# Nanobody variants against a DUF2203 protein

Our target was a DUF2203 domain-containing protein from Verrucomicrobiota: MAWRFRKHYTLAEARALLPQLRLWLGQLQRLRRDLASYEQSTEPHLIQGDDFGGGKVNQWIRNLSAFKELLEEFNQREIQIKDLDRGLVDFPAIQANREVFLCWEQHEDDITYWHDLESGFGGREKL

We began with this nanobody, numbered sequentially along its chain: QVQLQESGGGLVQPGGSLRLSCAASGFSILLYDMSWVRQAPGEGREWVSDIRFYNGEAFYADSVKGRFTIARDNVKNTLYLLMDSLKSDDTAVYYCARRSSYSGRGSIEGLAHWGQGTQVTVSS

A model of the two together, with the target as the first chain:
Amino acid sequence: MAWRFRKHYTLAEARALLPQLRLWLGQLQRLRRDLASYEQSTEPHLIQGDDFGGGKVNQWIRNLSAFKELLEEFNQREIQIKDLDRGLVDFPAIQANREVFLCWEQHEDDITYWHDLESGFGGREKL
Amino acid sequence: QVQLQESGGGLVQPGGSLRLSCAASGFSILLYDMSWVRQAPGEGREWVSDIRFYNGEAFYADSVKGRFTIARDNVKNTLYLLMDSLKSDDTAVYYCARRSSYSGRGSIEGLAHWGQGTQVTVSS
């Protein structure tokens, strides 16, 4: 059988990750906000080839590097980030010999929903 | 100010190739999911391709799979659509857009900051 994902989570495995995911998602959200704020305030100078050697550019590079490193934690674990602002993630899982997603939004206390690979957040059902 | 500007459209014969560009300003294309969407004359908008920010994974509509390639140039902050083996059915205005909210793969719901579009015409 050709699965789409290499890693499949039991509910217990996914739930065990939630404390770490709350920290990582918070960090990703903060980093994206900081990167976006820098780009809006300095973007015309970057487009025109202005000086990039200042402390703001170095901080931007460090933030971008940190952002990419955190994304790798999700990619290695095959945890799908569906909407970063909402903290919406999906965990690949198997139910009745089918691939599904265990679905969690960071404001939810625990993982209590699932959905088919194609249905998304709006089609999720209670476990 | 978030802005997207498409370019690279034109007249091409069937079987030909084009590369569309989408120049982004006011944000980094590395940080957001990006999409190509097209609209043929008299038709609604049709999703063409997505690229996910977090892993760079690309997805394509069945009608273009194997012929079109989405790509990013992070240095130029530019999204591309490489179109090969063009057919008359590919005639459309092509738009790029940034995803502001997720509503499912291949959905145009939740796309925002649309560019002005670039015309692609495939005609013998």
């Amino acid at each position: 059988m050709a699965w789409r994902f290499r890693k499949h989570y039991t509910l217990a495995e996914a739930r065990a990750l939630l404390p770490q995911l709350r920290l990582w998602l918070g960090q990703l959200q903060r980093l994206r906000r900081d990167l976006a704020s820098y780009e809006q305030s300095t973007e015309p100078h970057l487009i025109q080839g202005d000086d990039f050697g200042g402390g703001k550019v170095n901080q931007w590079i460090r933030n971008l590097s940190a952002f990419k490193e955190l994304l790798e934690e999700f990619n290695q674990r095959e945890i799908q980030i569906k909407d970063l602002d909402r903290g919406l993630v999906d965990f690949p899982a198997i139910q009745a010999n089918r691939e599904v997603f265990l679905c969690w939004e960071q404001h939810e206390d625990d993982i209590t929903y699932w959905h088919d690979l194609e249905s998304g957040f709006g089609g999720r059902e209670k476990l | 100010q978030v802005q997207l500007q498409e370019s690279g459209g034109g007249l091409v014969q069937p079987g030909g190739s084009l590369r569309l560009s989408c120049a982004a300003s006011g944000f980094s294309i590395l940080l957001y999911d990006m999409s190509w969407v097209r609209q043929a004359p008299g038709e609604g908008r049709e999703w063409v391709s997505d690229i996910r920010f977090y892993n760079g994974e690309a997805f394509y509509a069945d009608s273009v799979k194997g012929r079109f390639t989405i790509a990013r140039d992070n240095v130029k902050n530019t999204l591309y659509l490489l179109m090969d083996s063009l057919k008359s059915d590919d005639t459309a205005v092509y738009y790029c857009a940034r995803r502001s909210s997720y509503s499912g793969r291949g959905s145009i719901e939740g796309l925002a900051h649309w560019g002005q579009g670039t015309q692609v015409t495939v005609s013998s």

All structures and binding effects here were computed, and only experiments could confirm them.

## Glycine 26 to arginine, leucine 30 to methionine

Swapping in these two CDR1 mutations gave a stronger predicted binder. Both original residues had only grazed the target. Now Arg26 formed a salt bridge with target Glu43, and the longer, flexible Met30 rested against target Leu64 and Lys68. Either could have helped, and both entered the parent sequence.

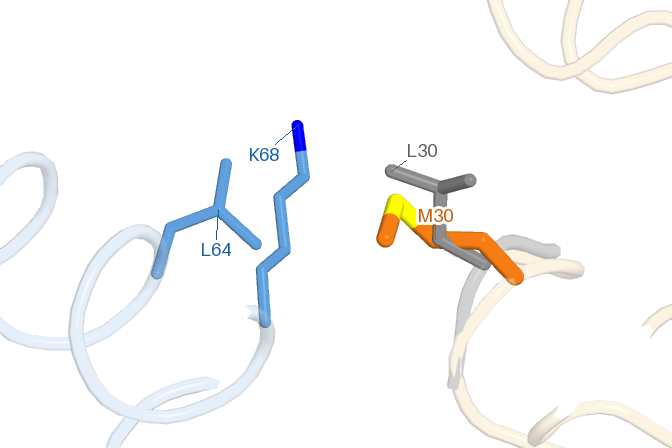
Leucine 30 to methionine, with the old side chain gray, the new one orange, and target Leu64 and Lys68 blue. Throughout, dashed lines are the polar contacts of just the one model drawn; the text goes by what most predictions agree on, which may be fewer bonds.

## Leucine 31 to valine

With leucine 31 to valine, predicted affinity stayed about where it was. The shorter valine lost target Leu35 but still met Arg32 and Phe67, which apparently sufficed. We kept leucine.

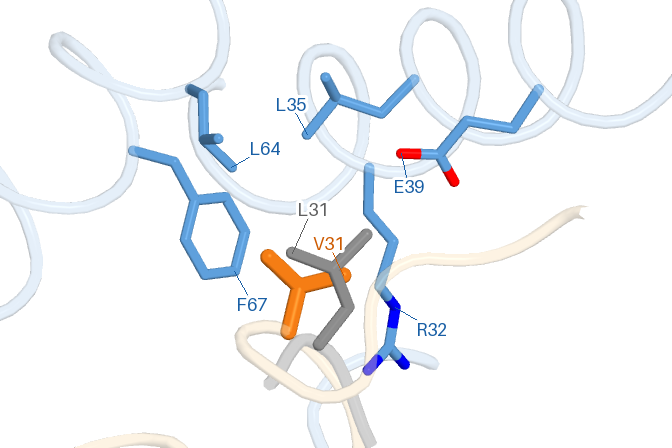
Leucine 31 to valine, beside target Arg32, Leu35 and Phe67.

## Phenylalanine 27 to threonine, tyrosine 54 to histidine

When this pair was introduced into the parent sequence, modelled binding improved. Position 27 hardly touched the target either way. In CDR2, His54 gave up tyrosine's packing against target Leu71 and hydrogen bond to Gln80, but added hydrogen bonds to Asn75 and the Ile81 backbone. Both mutations were carried forward.

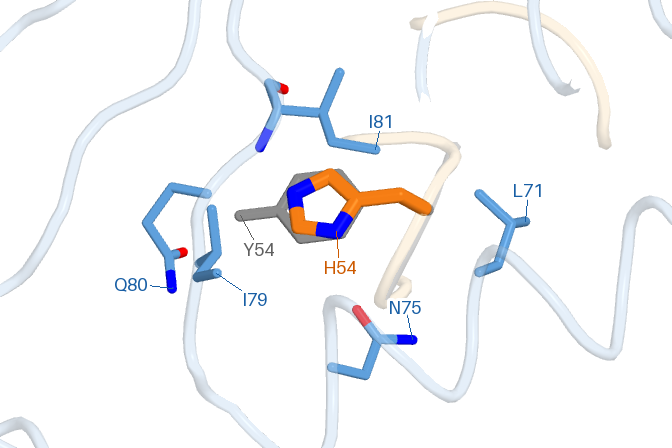
Tyrosine 54 to histidine, among target Leu71, Asn75, Gln80 and Ile81.

## Arginine 26 to glycine, leucine 31 to methionine

This variant was predicted to bind about as strongly as the parent sequence. Gly26 traded arginine's contacts with target Gln40 for a backbone hydrogen bond to Glu43, while Met31 reproduced leucine's contacts. Neither mutation was kept.

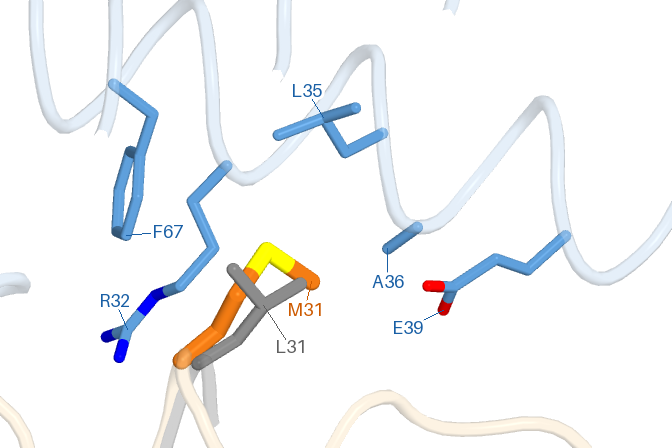
Leucine 31 to methionine, near target Arg32, Leu35 and Phe67.

## Phenylalanine 53 to tyrosine, serine 101 to asparagine

Carrying these mutations, the binder was expected to attach far less firmly. Phe53 had nestled among target Phe67, Leu71, Ile81 and Leu84, and tyrosine lost Ile81 and Leu84. Its hydroxyl may have suited that hydrophobic patch poorly. Position 101 merely brushed target Asp83 before and after, though we could not exclude its influence.

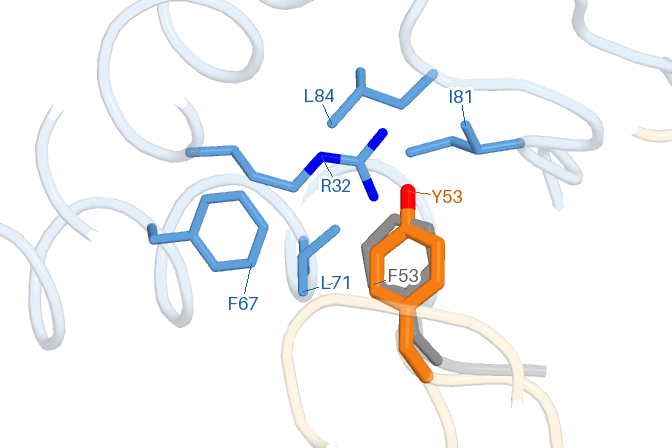
Phenylalanine 53 to tyrosine, with target Phe67, Leu71, Ile81 and Leu84.

## Asparagine 55 to serine, arginine 105 to asparagine

Swapping in this pair left predicted binding much like that of the parent sequence. Position 55 remained peripheral. In CDR3, Asn105 lost arginine's salt bridge to target Glu118, but also removed a positive charge near target Arg4, perhaps an even trade. We retained neither.

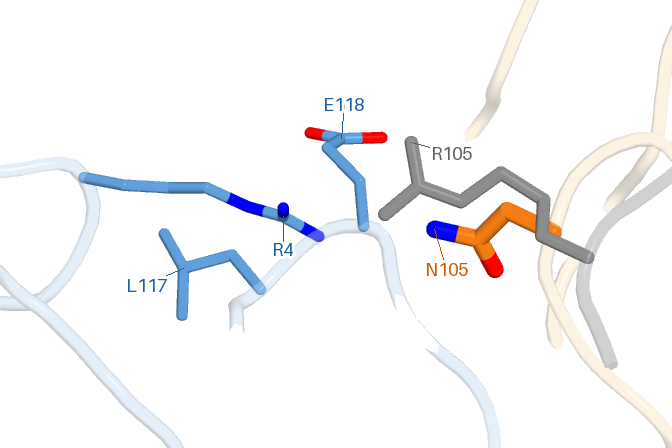
Arginine 105 to asparagine, with target Arg4, Leu117 and Glu118.

## Arginine 26 to glycine, histidine 54 to tyrosine

With both positions reverted, computed affinity fell. Gly26 let go of target Gln40, and Tyr54 lacked histidine's side-chain hydrogen bonds to target Asn75 and the Ile81 backbone. Since glycine had been tolerated in an earlier pairing, position 54 seemed the likelier cause.

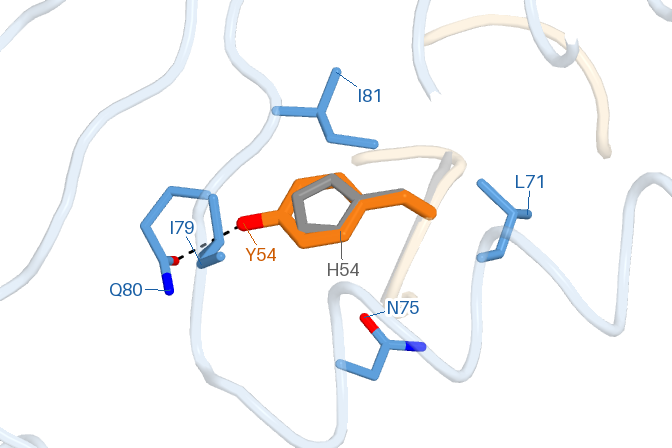
Histidine 54 to tyrosine, beside target Asn75, Gln80 and Ile81.

## Aspartate 33 to glycine

When aspartate 33 to glycine was introduced, predicted binding declined sharply, and the nanobody adopted a different pose. Asp33 had only skimmed target Lys82, so direct contacts did not explain the loss. Perhaps flexible glycine unsettled the loop.

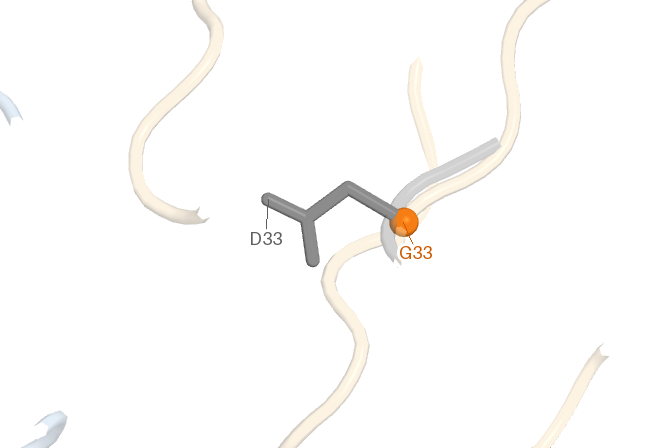
Aspartate 33 to glycine, with the old binder laid onto the new pose.

## Arginine 105 to lysine

The arginine 105 to lysine variant was modelled as neither a stronger nor a weaker binder. Lysine kept the charge but lost the salt bridge to target Glu118 and the hydrogen bond to the Leu117 backbone, suggesting that these contributed little overall. Arginine stayed.

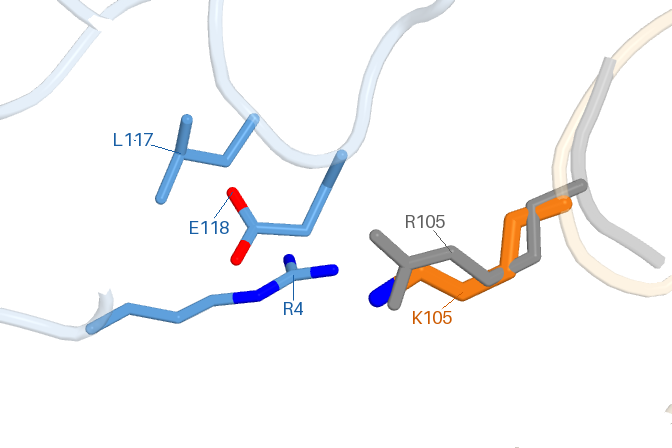
Arginine 105 to lysine, near target Arg4, Leu117 and Glu118.

## Tyrosine 32 to methionine

Carrying tyrosine 32 to methionine, the binder was predicted to hold on much less firmly. Tyr32 had lain against target Arg32, whereas methionine found no lasting contact, and binder Arg26 also lost target Gln40. An aromatic ring pairs well with arginine's flat, charged tip, which may be what methionine could not replace.

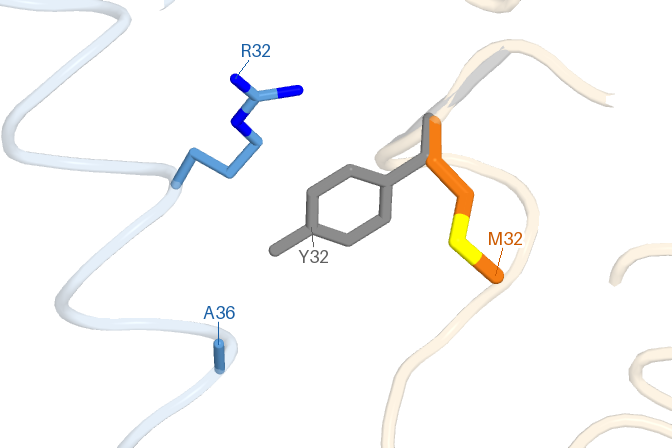
Tyrosine 32 to methionine, beside target Arg32 and Ala36.

## Tyrosine 32 to glycine, arginine 105 to lysine

Swapping in these mutations produced a far weaker predicted binder. Neither new residue held a stable contact, and the pose shifted. Because Lys105 alone had been tolerated, the missing ring against target Arg32 was the probable cause.

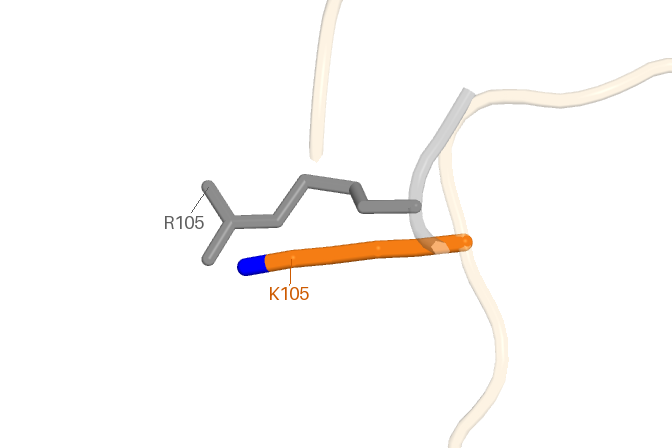
Arginine 105 to lysine, with the old binder superimposed on the new pose.

## Threonine 27 to arginine

With threonine 27 to arginine, predicted affinity dropped. Threonine had scarcely reached target Glu39. Arginine formed no salt bridge there and leaned on target Ala36, while binder Arg26 lost its packing against target Gln40. The bulky, charged newcomer possibly disturbed its neighbor.

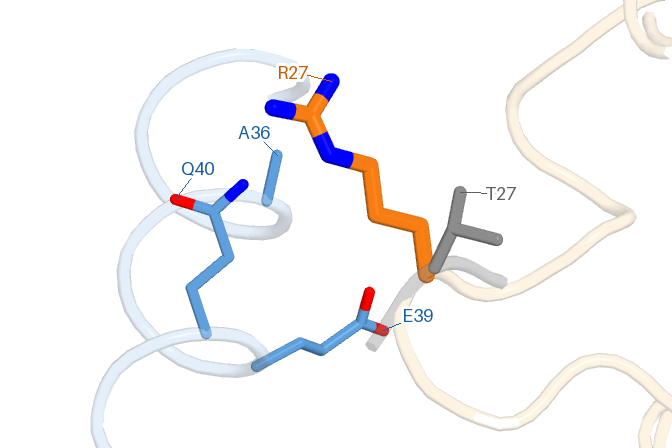
Threonine 27 to arginine, with target Ala36, Glu39 and Gln40.

## Arginine 52 to leucine, tyrosine 102 to isoleucine

When these mutations were introduced together, computed binding declined. Leu52 removed a positive charge near target Arg4 and Lys82, but no longer engaged the target. Ile102 kept its backbone hydrogen bond to target Asp83, yet lost the one to Arg86 and the ring's packing across Lys82, Asp83 and Leu88. Lost contact plausibly outweighed any relief from repulsion.

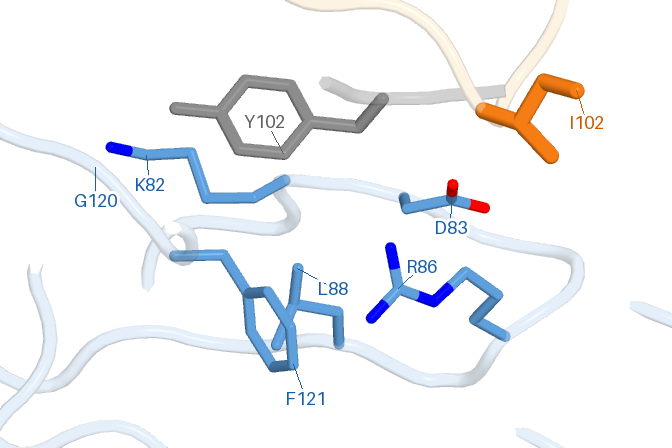
Tyrosine 102 to isoleucine, among target Lys82, Asp83, Arg86 and Leu88.

## Histidine 54 to glutamine

Built from the parent sequence, the histidine 54 to glutamine variant was the stronger predicted binder. Glutamine preserved the hydrogen bonds to target Asn75 and the Ile81 backbone, and also reached the Ile79 backbone. Its flexible amide, both donor and acceptor, seemed well matched to these polar groups. Binder Arg52 also bonded to the target's Ile81 backbone and no longer sat close to like charges. This became the parent sequence.

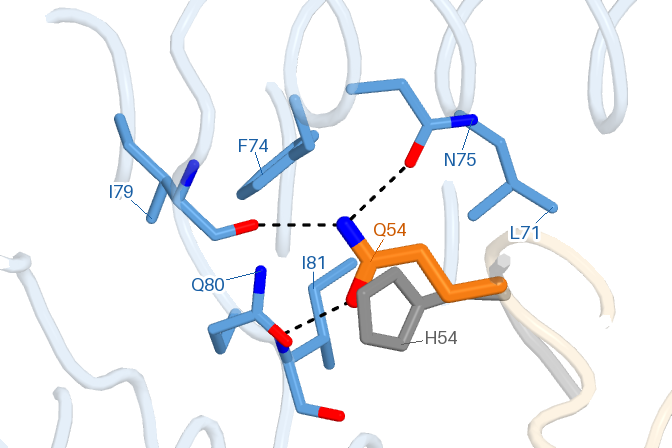
Histidine 54 to glutamine, with target Asn75, Ile79 and Ile81.

## Phenylalanine 53 to serine, arginine 105 to valine

Carrying this pair, the binder was expected to attach less firmly. Small, polar serine surrendered the packing against target Phe67, Leu71 and Ile81, and valine lost the salt bridge to target Glu118. Given the earlier tolerance at position 105, the vacated hydrophobic patch probably mattered more.

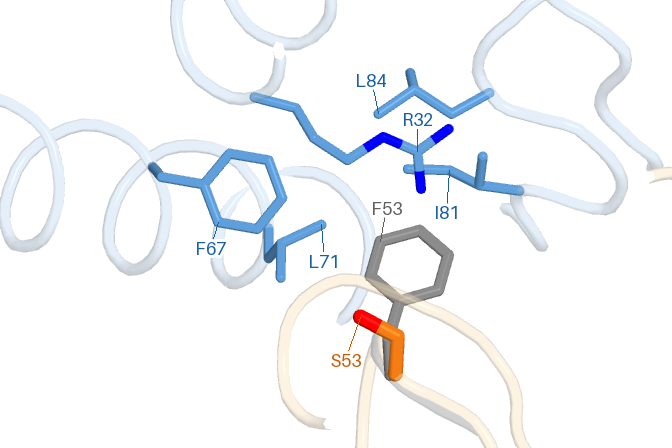
Phenylalanine 53 to serine, beside target Phe67, Leu71 and Ile81.

## Arginine 26 to tyrosine

Swapping arginine 26 to tyrosine left modelled binding essentially unchanged. Packing against target Gln40 and Glu43, with a backbone hydrogen bond to Glu43, apparently offset the lost salt bridge. We kept arginine.

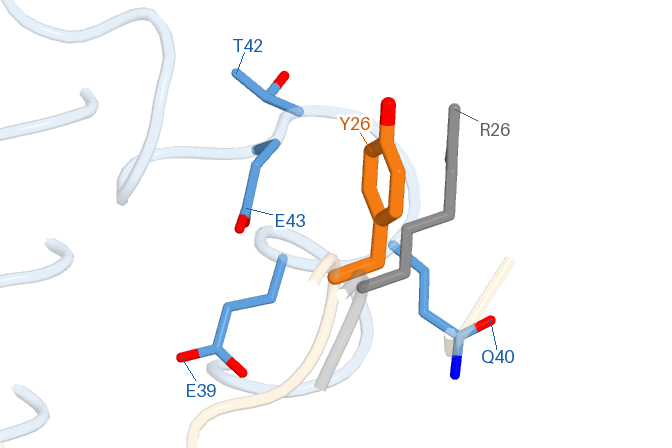
Arginine 26 to tyrosine, near target Gln40 and Glu43.

## Serine 28 to threonine, leucine 31 to methionine

With these mutations, predicted affinity held steady. Thr28, which shares serine's hydroxyl, preserved the hydrogen bonds to target Glu39. Met31 still covered target Leu35 and Phe67 and added packing against Arg32. Neither was adopted.

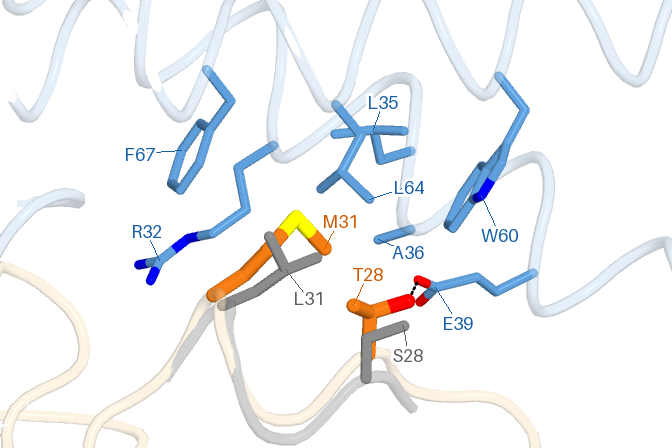
Serine 28 to threonine and leucine 31 to methionine, with target Arg32, Leu35, Glu39 and Phe67.

## The best design and what the predictions favored

The best design combined glycine 26 to arginine, phenylalanine 27 to threonine, leucine 30 to methionine and tyrosine 54 to glutamine. It was predicted to bind far better than our starting nanobody.

Its sequence was: QVQLQESGGGLVQPGGSLRLSCAASRTSIMLYDMSWVRQAPGEGREWVSDIRFQNGEAFYADSVKGRFTIARDNVKNTLYLLMDSLKSDDTAVYYCARRSSYSGRGSIEGLAHWGQGTQVTVSS

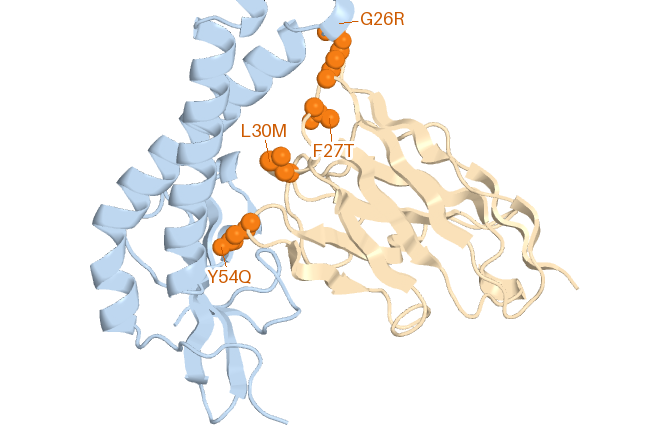
The final complex, with the target pale blue, the binder pale orange, and side chains that differ from the start as orange spheres.

So what did this target want? The predictions favored an aromatic ring at binder position 32 against target Arg32, phenylalanine at 53 on the hydrophobic patch around target Phe67 and Leu71, and glutamine at 54 to hydrogen bond with target Asn75 and the nearby backbone. They also favored keeping binder Asp33 and, on evidence from a paired change, Arg52 and Tyr102.

Along the target's helices, the favored designs had a small hydroxyl side chain at binder position 28 and hydrophobic ones at 30 and 31. Positions 26 and 105 accepted several chemistries, even at the cost of a salt bridge. The changes to avoid, by these predictions, were removing the ring at 32, placing glycine at 33 or arginine at 27 and, probably, putting a polar group at 53.